The target is a DNA-binding transcriptional regulator of the MarR family, from Bacteroidota. Its binding site spans several helices and adjoining loops, where hydrophobic side chains lie among polar and charged ones.

Target sequence: MNKTEQKFYEVFTDLQCFILANMNRGDINGVTATHYNMIEYIYRHDHCIVKQIAQAFNISPPAVSKQLKFLIAHDLVEQQQSATDRRIFNLSVTEKGRFIIDNSENFREAVAKEAAKSLTEEDLNKLTELLNKVLMACSTPTC

The binder was a 73-residue minibinder that met this site with two helices.

Starting binder sequence: SKKEKKKALVILLVIVDLFGSFQIEFMKERVDELRKQGEHEKADQLQDDLNTYKFKLFFFMMEIFMEIKELDN

Computed backbone of the complex, before any changes:
Amino acid sequence: MNKTEQKFYEVFTDLQCFILANMNRGDINGVTATHYNMIEYIYRHDHCIVKQIAQAFNISPPAVSKQLKFLIAHDLVEQQQSATDRRIFNLSVTEKGRFIIDNSENFREAVAKEAAKSLTEEDLNKLTELLNKVLMACSTPTC
Amino acid sequence: SKKEKKKALVILLVIVDLFGSFQIEFMKERVDELRKQGEHEKADQLQDDLNTYKFKLFFFMMEIFMEIKELDN
């Protein structure tokens, strides 16, 4: 392997490890599918309460409360004490939680929009050109 | 600089989206295979793993987007 190939291999490998490490950080290592589904439920049923979630998910209210502790600790869901009944806590999705749900089906469009907003036209054109070189290379019949 | 950091974060978003999208599609195809084979319990477990992976991916991408937003302020 020549020097340039070795450097690319090392950077590419290090980047992969960086991404995997960030996805497996301790603060999100306890994430489950139930957490996601519960955020989605609360997003669709703003101001819902624990009892409603327990019925919808067919689990106990204490089990719902355990899942909510995780979501609240990560700023994905918030609760507000009812003004008319202090025993009732209404649940809502935060800005962070809403971002996850709104983009769950098409993160690609969100990435493209952010690239257009955050990069200069010159940098965006350079990024697009590099991505297009992949397409041009893959379209070549010679392999 | 803030400009160079924002550029790096956008490139990271592109790479993470591509990386995650391939993994998601691979797991979806495997779930479908297990269901066609009648292995419904295994398919349900893999679907759970897929949904967990999707949430981890979306959480990481959301953090990157929020960091870019903070650099604009």

The structures and binding changes described here were predicted by computation, and none was observed experimentally. Each round made one or more swaps in the parent sequence, meaning the best binder up to that point.

## Round 1: Position 60

With Phe60 to Leu, the complex was likely no tighter or looser than the parent's. On the binder's second helix, Phe60 had rested against target Ile19, Asn22 and Met23, whereas leucine only grazed Ile19 and Met23. The ring's full reach seemed dispensable, but the parent stayed.

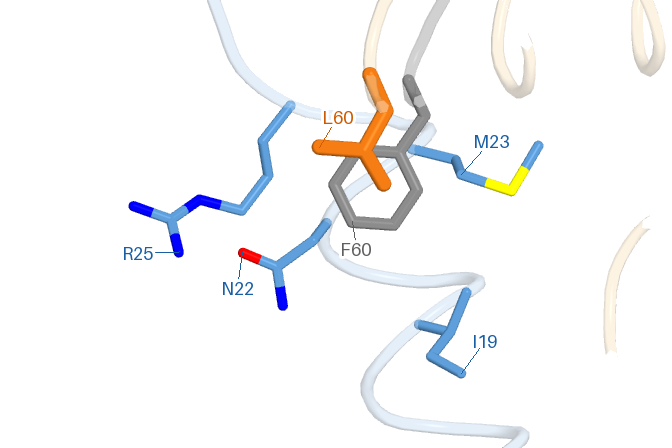
Phe60 to Leu, with the old side chain gray, the new one orange, and target residues including Ile19, Asn22 and Met23 blue. Only one of the repeated predictions is pictured each time, with dashes for its possible hydrogen bonds; the text counts only contacts that most of the models share.

## Round 2: Position 59

Carrying Phe59 to Val, the binder probably bound as well as the parent, which was retained. This second-helix ring had contacted target Ile28, His74 and Leu76. Valine could not be placed reliably, so contacts did not explain the tie.

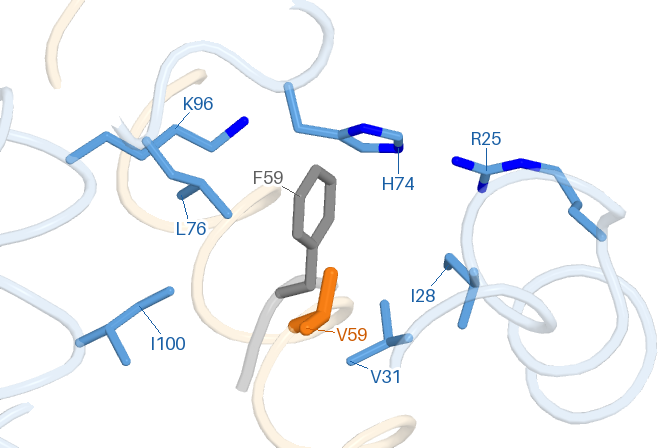
Phe59 to Val, near target Ile28, His74 and Leu76.

## Round 3: Positions 56 and 60

With Lys56 to Asn and Phe60 to Asn, the binder was expected to bind less tightly. On the second helix, the lysine had leaned on target Val31, and the phenylalanine on the patch around target Met23. Neither asparagine had a dependable placement. Short polar groups may cover these surfaces poorly, but this round could not apportion the loss.

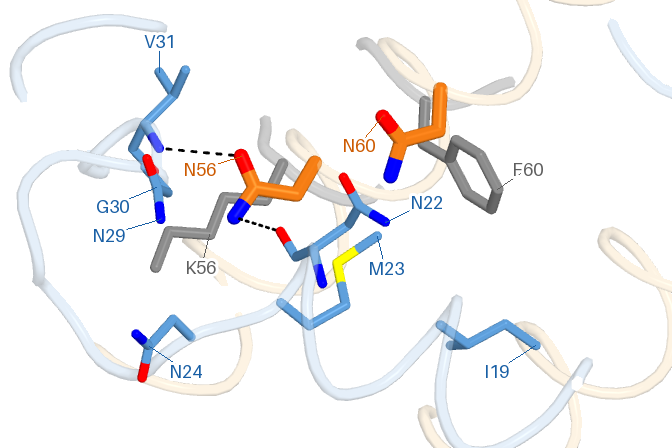
Lys56 to Asn and Phe60 to Asn, near target Ile19, Met23 and Val31.

## Round 4: Position 63

In the Glu63 to Arg variant, the predicted interaction was preserved. The second-helix glutamate had formed a salt bridge with target Arg25 while sitting near the like-charged target Asp27. Arginine only brushed both, so losing an attraction and a repulsion may have balanced out. Glutamate stayed.

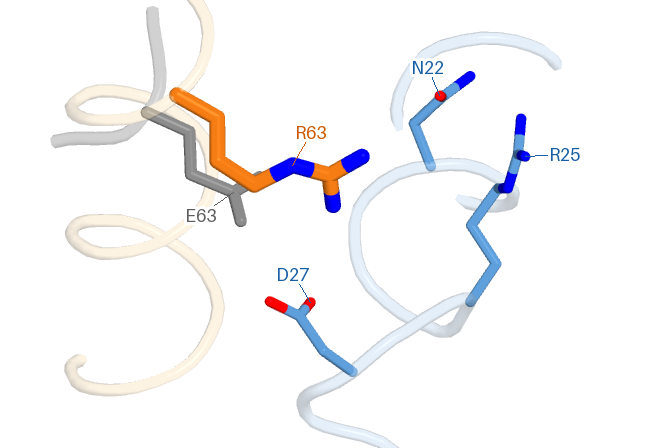
Glu63 to Arg, near target Asn22, Arg25 and Asp27.

## Round 5: Positions 10 and 56

Val10 to Ser with Lys56 to Thr likely made a poorer binder than the parent. Val10, on the first helix, had nestled against target Ala115 and Leu119, and Lys56 against target Val31. Both replacements were uncertain in position. Each offered less hydrocarbon surface, and either could have been responsible.

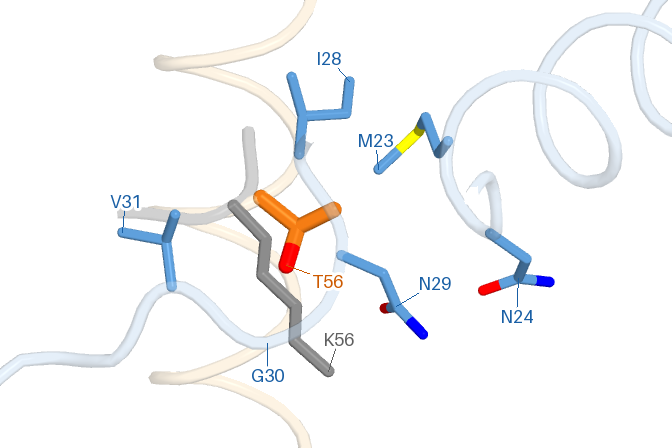
Lys56 to Thr, near target Met23, Ile28 and Val31.

## Round 6: Position 16

When the binder took on Val16 to Tyr, its engagement was predicted to hold steady. This first-helix tyrosine kept valine's contact with target Ile19, hydrogen-bonded to that residue's backbone and reached target Met23. However, binder Phe60 lost target Met23 and binder Ile15 lost target Leu15, perhaps offsetting the gains. Valine stayed.

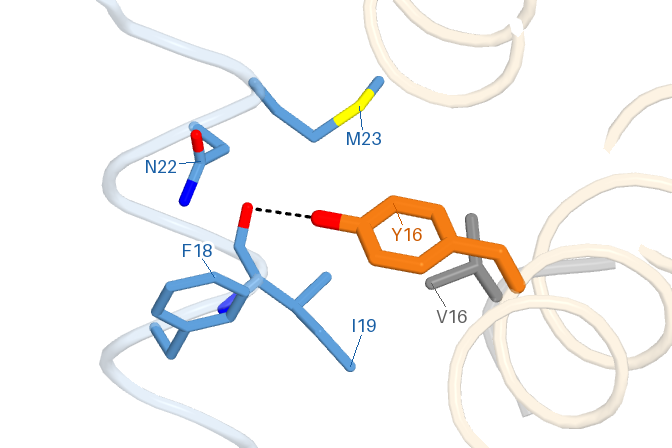
Val16 to Tyr, near target Ile19 and Met23.

## Round 7: Position 56

With Lys56 to Asn alone, the complex was likely looser than the parent's. Asparagine's position was unresolved. Lysine carries a long hydrocarbon stem beneath its charge, and that stem may have covered target Val31 in a way that neither asparagine nor threonine could.

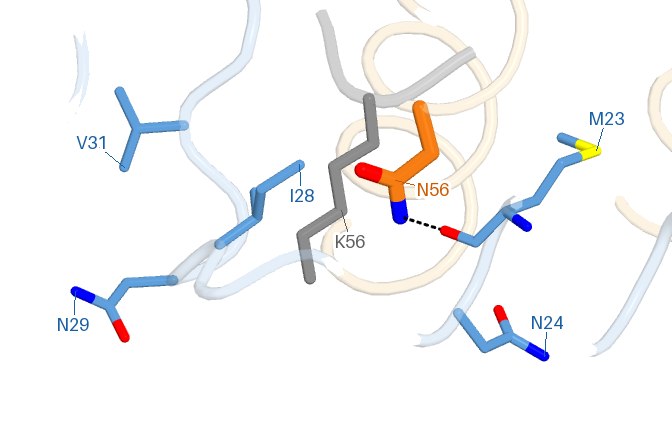
Lys56 to Asn, near target Ile28 and Val31.

## Round 8: Positions 48 and 59

Carrying Asp48 to Leu and Phe59 to Ile, the binder probably matched the parent. Asp48, on the second helix, had scarcely reached target Ala33, while Phe59 had met target Ile28, His74 and Leu76. Neither replacement was placed with certainty, leaving the tie unexplained, and the pair was not kept.

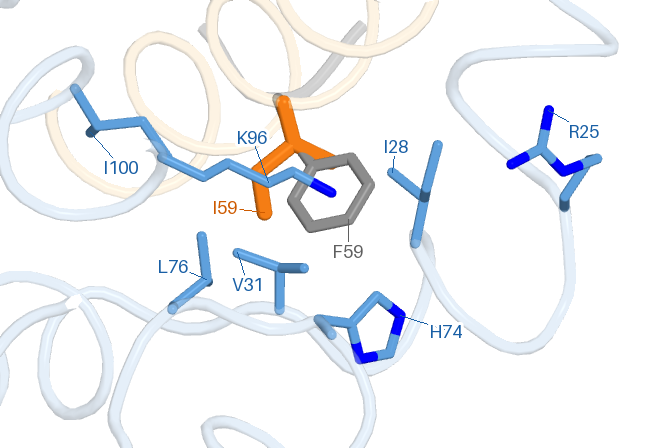
Phe59 to Ile, near target Ile28, His74 and Leu76.

## Round 9: Positions 58 and 68

In the variant with Phe58 to Ile and Ile68 to Tyr, both on the second helix, the modelled interaction was about as strong as before. Ile58 retained target Ile100 and Phe107, exchanging target Tyr36 and Ser104 for Asn103. Tyr68 retained target Glu114 and added a hydrogen bond to target Ser118. Binder Phe65 meanwhile lost target Phe107 and Ala110, possibly cancelling any benefit. The parent stayed.

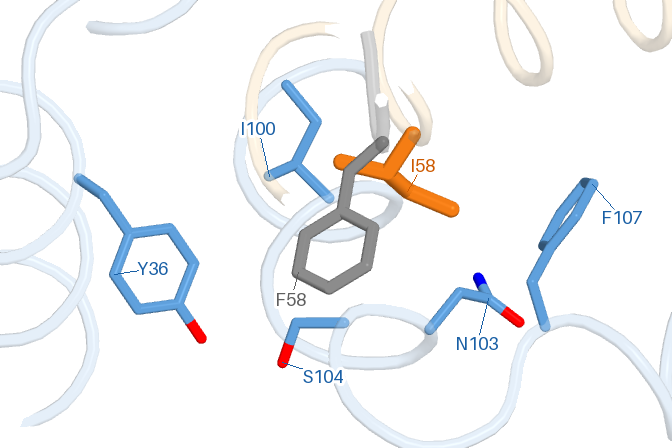
Phe58 to Ile, near target Tyr36, Ile100 and Phe107.

## Round 10: Positions 55 and 62

Phe55 to Leu with Met62 to Tyr likely made a far better binder, which became the parent sequence. Both sat on the second helix. Leu55 kept target Val31, His35 and Tyr36, trading target Ile39 and Leu76 for Ile100. Tyr62 touched only target Lys96, where methionine had also met target Phe99 and Ile100.

Nearby, binder Lys54 gained a hydrogen bond to target Tyr36, and binder Glu63 no longer lay close to target Asp27. The helix may have seated more comfortably, but neither swap could be credited alone.

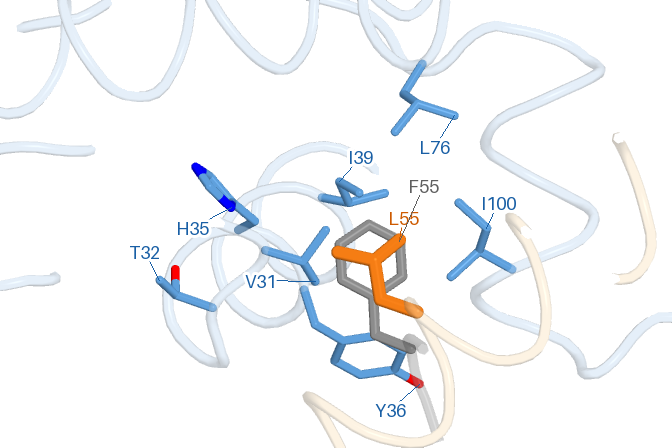
Phe55 to Leu, near target Val31, His35, Tyr36 and Ile100.

## Round 11: Position 51

When the binder took on Asn51 to Ile, its engagement was predicted to suffer. The second-helix asparagine had touched target Tyr36 and hydrogen-bonded to target Asn37. Isoleucine contacted target Ala33 and Tyr36, but its side chain could not make that bond. Binder Thr52 and Lys54 also lost hydrogen bonds, suggesting that the amide supported a small polar network.

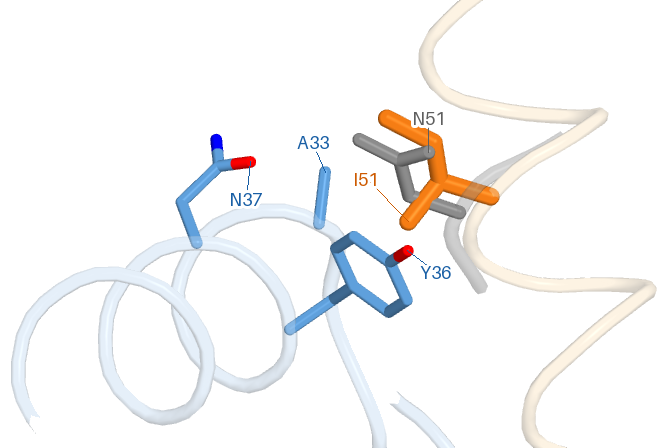
Asn51 to Ile, near target Ala33, Tyr36 and Asn37.

## Round 12: Position 13

With Leu13 to Val, the complex was likely as tight as the parent's. Either side chain reached target Val111 from the first helix, so the shorter one apparently sufficed, although binder Lys54 lost its hydrogen bond to target Tyr36. Leucine stayed.

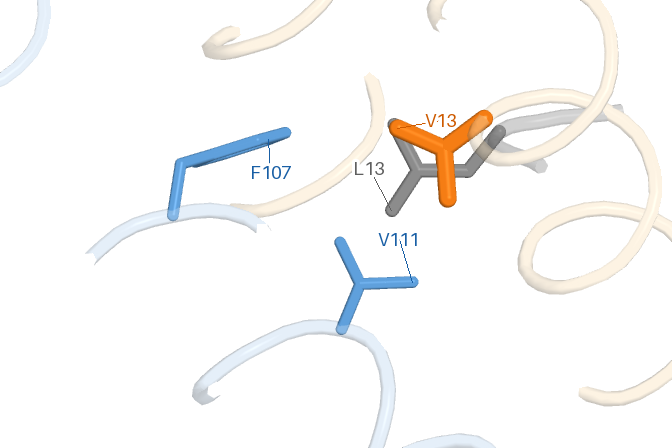
Leu13 to Val, near target Phe107 and Val111.

## Round 13: Position 58

Carrying Phe58 to Gly, the binder was probably stronger, and it became the parent. The ring had lain against target Lys96, Phe99 and Ile100, whereas glycine merely skimmed target Ile100 and Phe107. On the first helix, binder Leu13 gained target Glu114, and binder Asp17 gained target Phe107 and Val111. Removing the side chain may have let the binder settle closer, which the still bulky isoleucine of round 9 might not have allowed.

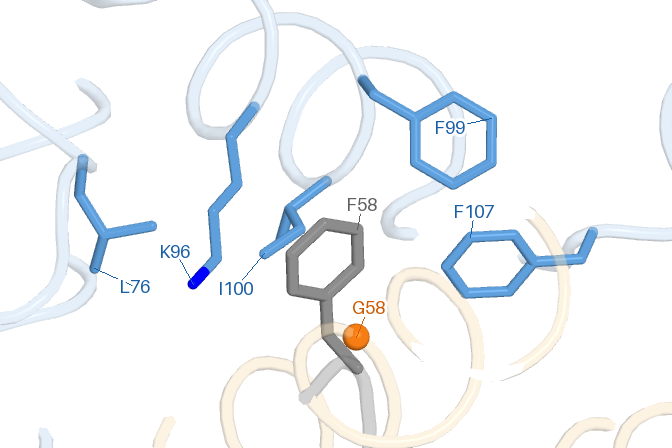
Phe58 to Gly, near target Lys96, Phe99, Ile100 and Phe107.

## Round 14: Position 55

In the Leu55 to Thr variant, the predicted interaction was weakened. Leucine had contacted target Val31, His35, Tyr36 and Ile39, and threonine kept only Val31. The shorter, more polar side chain probably left this largely hydrophobic pocket underfilled.

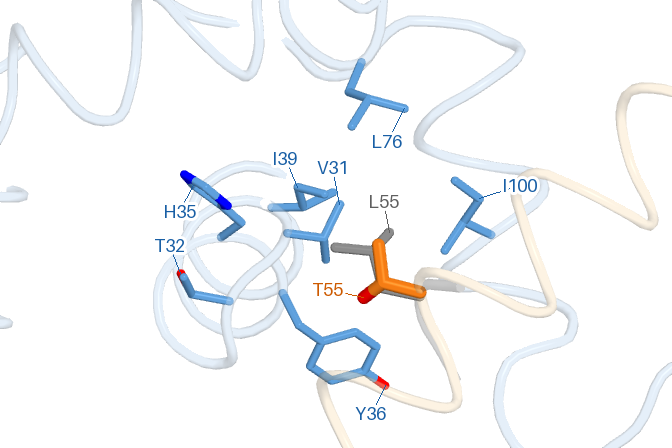
Leu55 to Thr, near target Val31, His35, Tyr36 and Ile39.

## Round 15: Position 59

Phe59 to Ile likely made a better binder, and it was carried forward. Isoleucine kept target Ile28 and Lys96 while giving up target Val31, His74 and Leu76. Elsewhere, binder Asp17 gained a hydrogen bond to the backbone of target Arg108, and binder Lys28 reached target Glu105.

Less bulk may again have improved the overall fit. This swap had been part of a tie in round 8, so its benefit may have depended on the intervening changes, or been masked there by Asp48 to Leu.

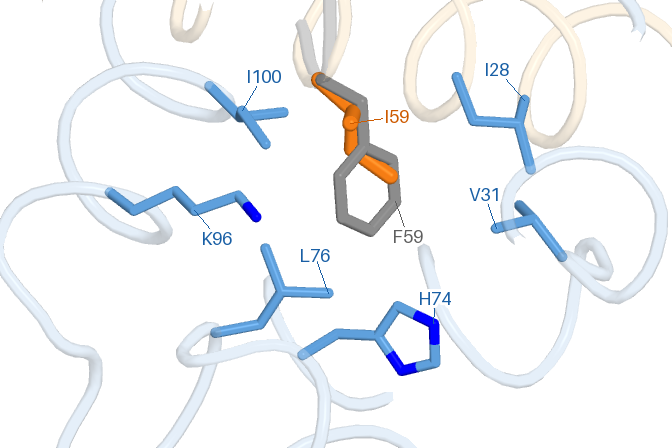
Phe59 to Ile, near target Ile28, Leu76 and Lys96.

## Round 16: Positions 16 and 55

When the binder took on Val16 to Trp and Leu55 to Phe, its engagement was likely impaired. Tryptophan extended beyond target Ile19 to Asn22 and Met23, and phenylalanine met the same residues as leucine. Yet binder Leu12, Asp17 and Lys28 lost packing against target Ile19, Val111 and Glu105, respectively. Added bulk at either position may have displaced them.

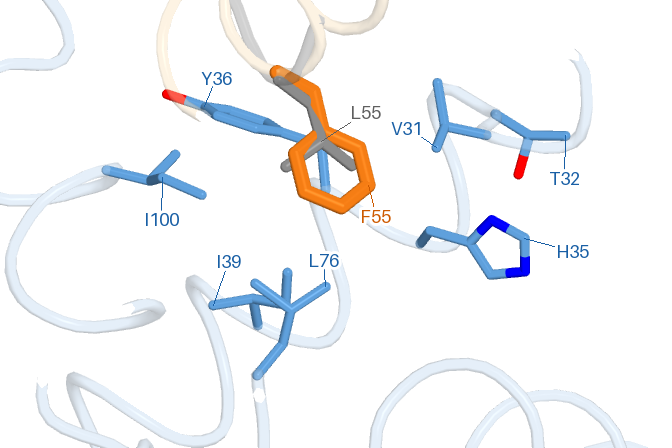
Leu55 to Phe, near target Val31, Tyr36, Leu76 and Ile100.

## Round 17: Position 55

With Leu55 to Thr, now alongside binder Ile59, the complex was likely far looser than the parent's. Leucine here reached target Leu76 and Ile100 as well as Val31, His35, Tyr36 and Ile39, and threonine again held only Val31. The larger penalty than in round 14 suggested that this parent relied more heavily on the leucine.

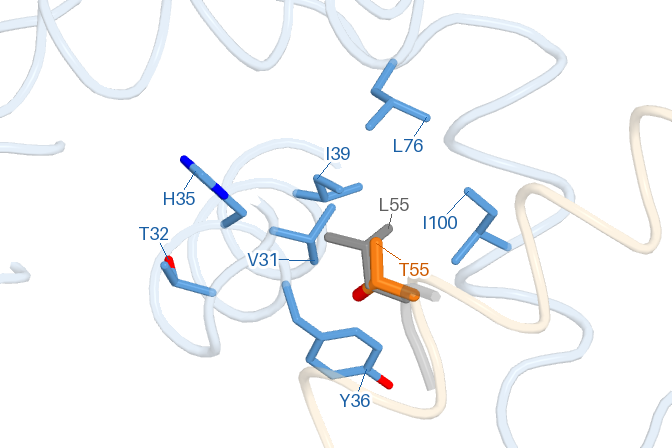
Leu55 to Thr, near target Val31, Ile39, Leu76 and Ile100.

## Round 18: Positions 10 and 65

Carrying Val10 to Trp and Phe65 to Trp, the binder was probably weaker than the parent. Trp10 exchanged target Ala115 and Leu119 for Val111, Glu114 and Ser118, hydrogen-bonding to the last. On the second helix, Trp65 kept target Phe99 but lost Ala110, Val111 and Glu114. One or both rings may have been too large for the original fit.

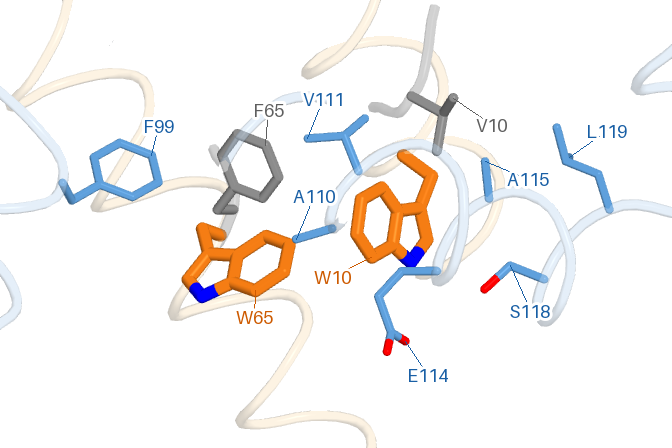
Val10 to Trp and Phe65 to Trp, near target Phe99, Val111, Glu114 and Ser118.

The best design overall came from round 15 and was predicted to bind far better than the start. It carried Phe55 to Leu, Phe58 to Gly, Phe59 to Ile and Met62 to Tyr.

Final binder sequence: SKKEKKKALVILLVIVDLFGSFQIEFMKERVDELRKQGEHEKADQLQDDLNTYKLKLGIFMYEIFMEIKELDN

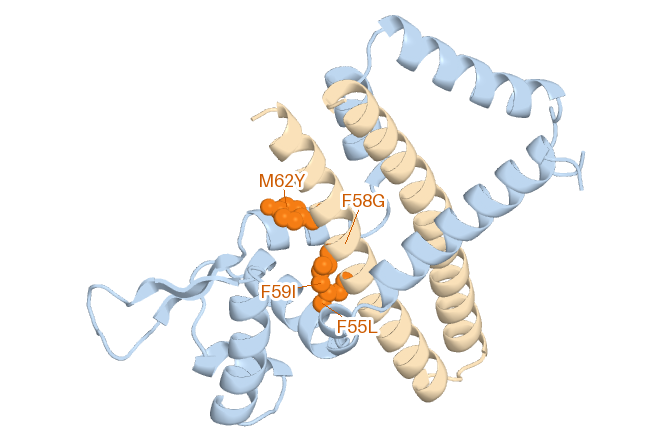
The whole final complex, with the target pale blue, the binder pale orange, and side chains that differ from the start as orange spheres.

Against this target, the predictions favored a second helix anchored by Leu55 in the pocket around target Val31, Tyr36 and Ile39. They also favored the long Lys56 over target Val31 and the hydrogen-bonding Asn51 beside target Asn37. Once binder Leu55 and Tyr62 were in place, less bulk was preferred between them, with glycine at 58 and isoleucine at 59. Hydrophobic binder Val10 and Phe65 covered the target helix running from Ala110 to Leu119, while binder positions 13, 16, 60 and 63 each tolerated an alternative.

The predictions argued against short polar residues at binder positions 55 and 56, and against a hydrophobic replacement at 51. Tryptophans at 10, 16 and 65 were also disfavored, though they were tested only in paired swaps. Overall, the predictions favored side chains that appeared to let both helices sit well, even when those side chains touched less of the target themselves.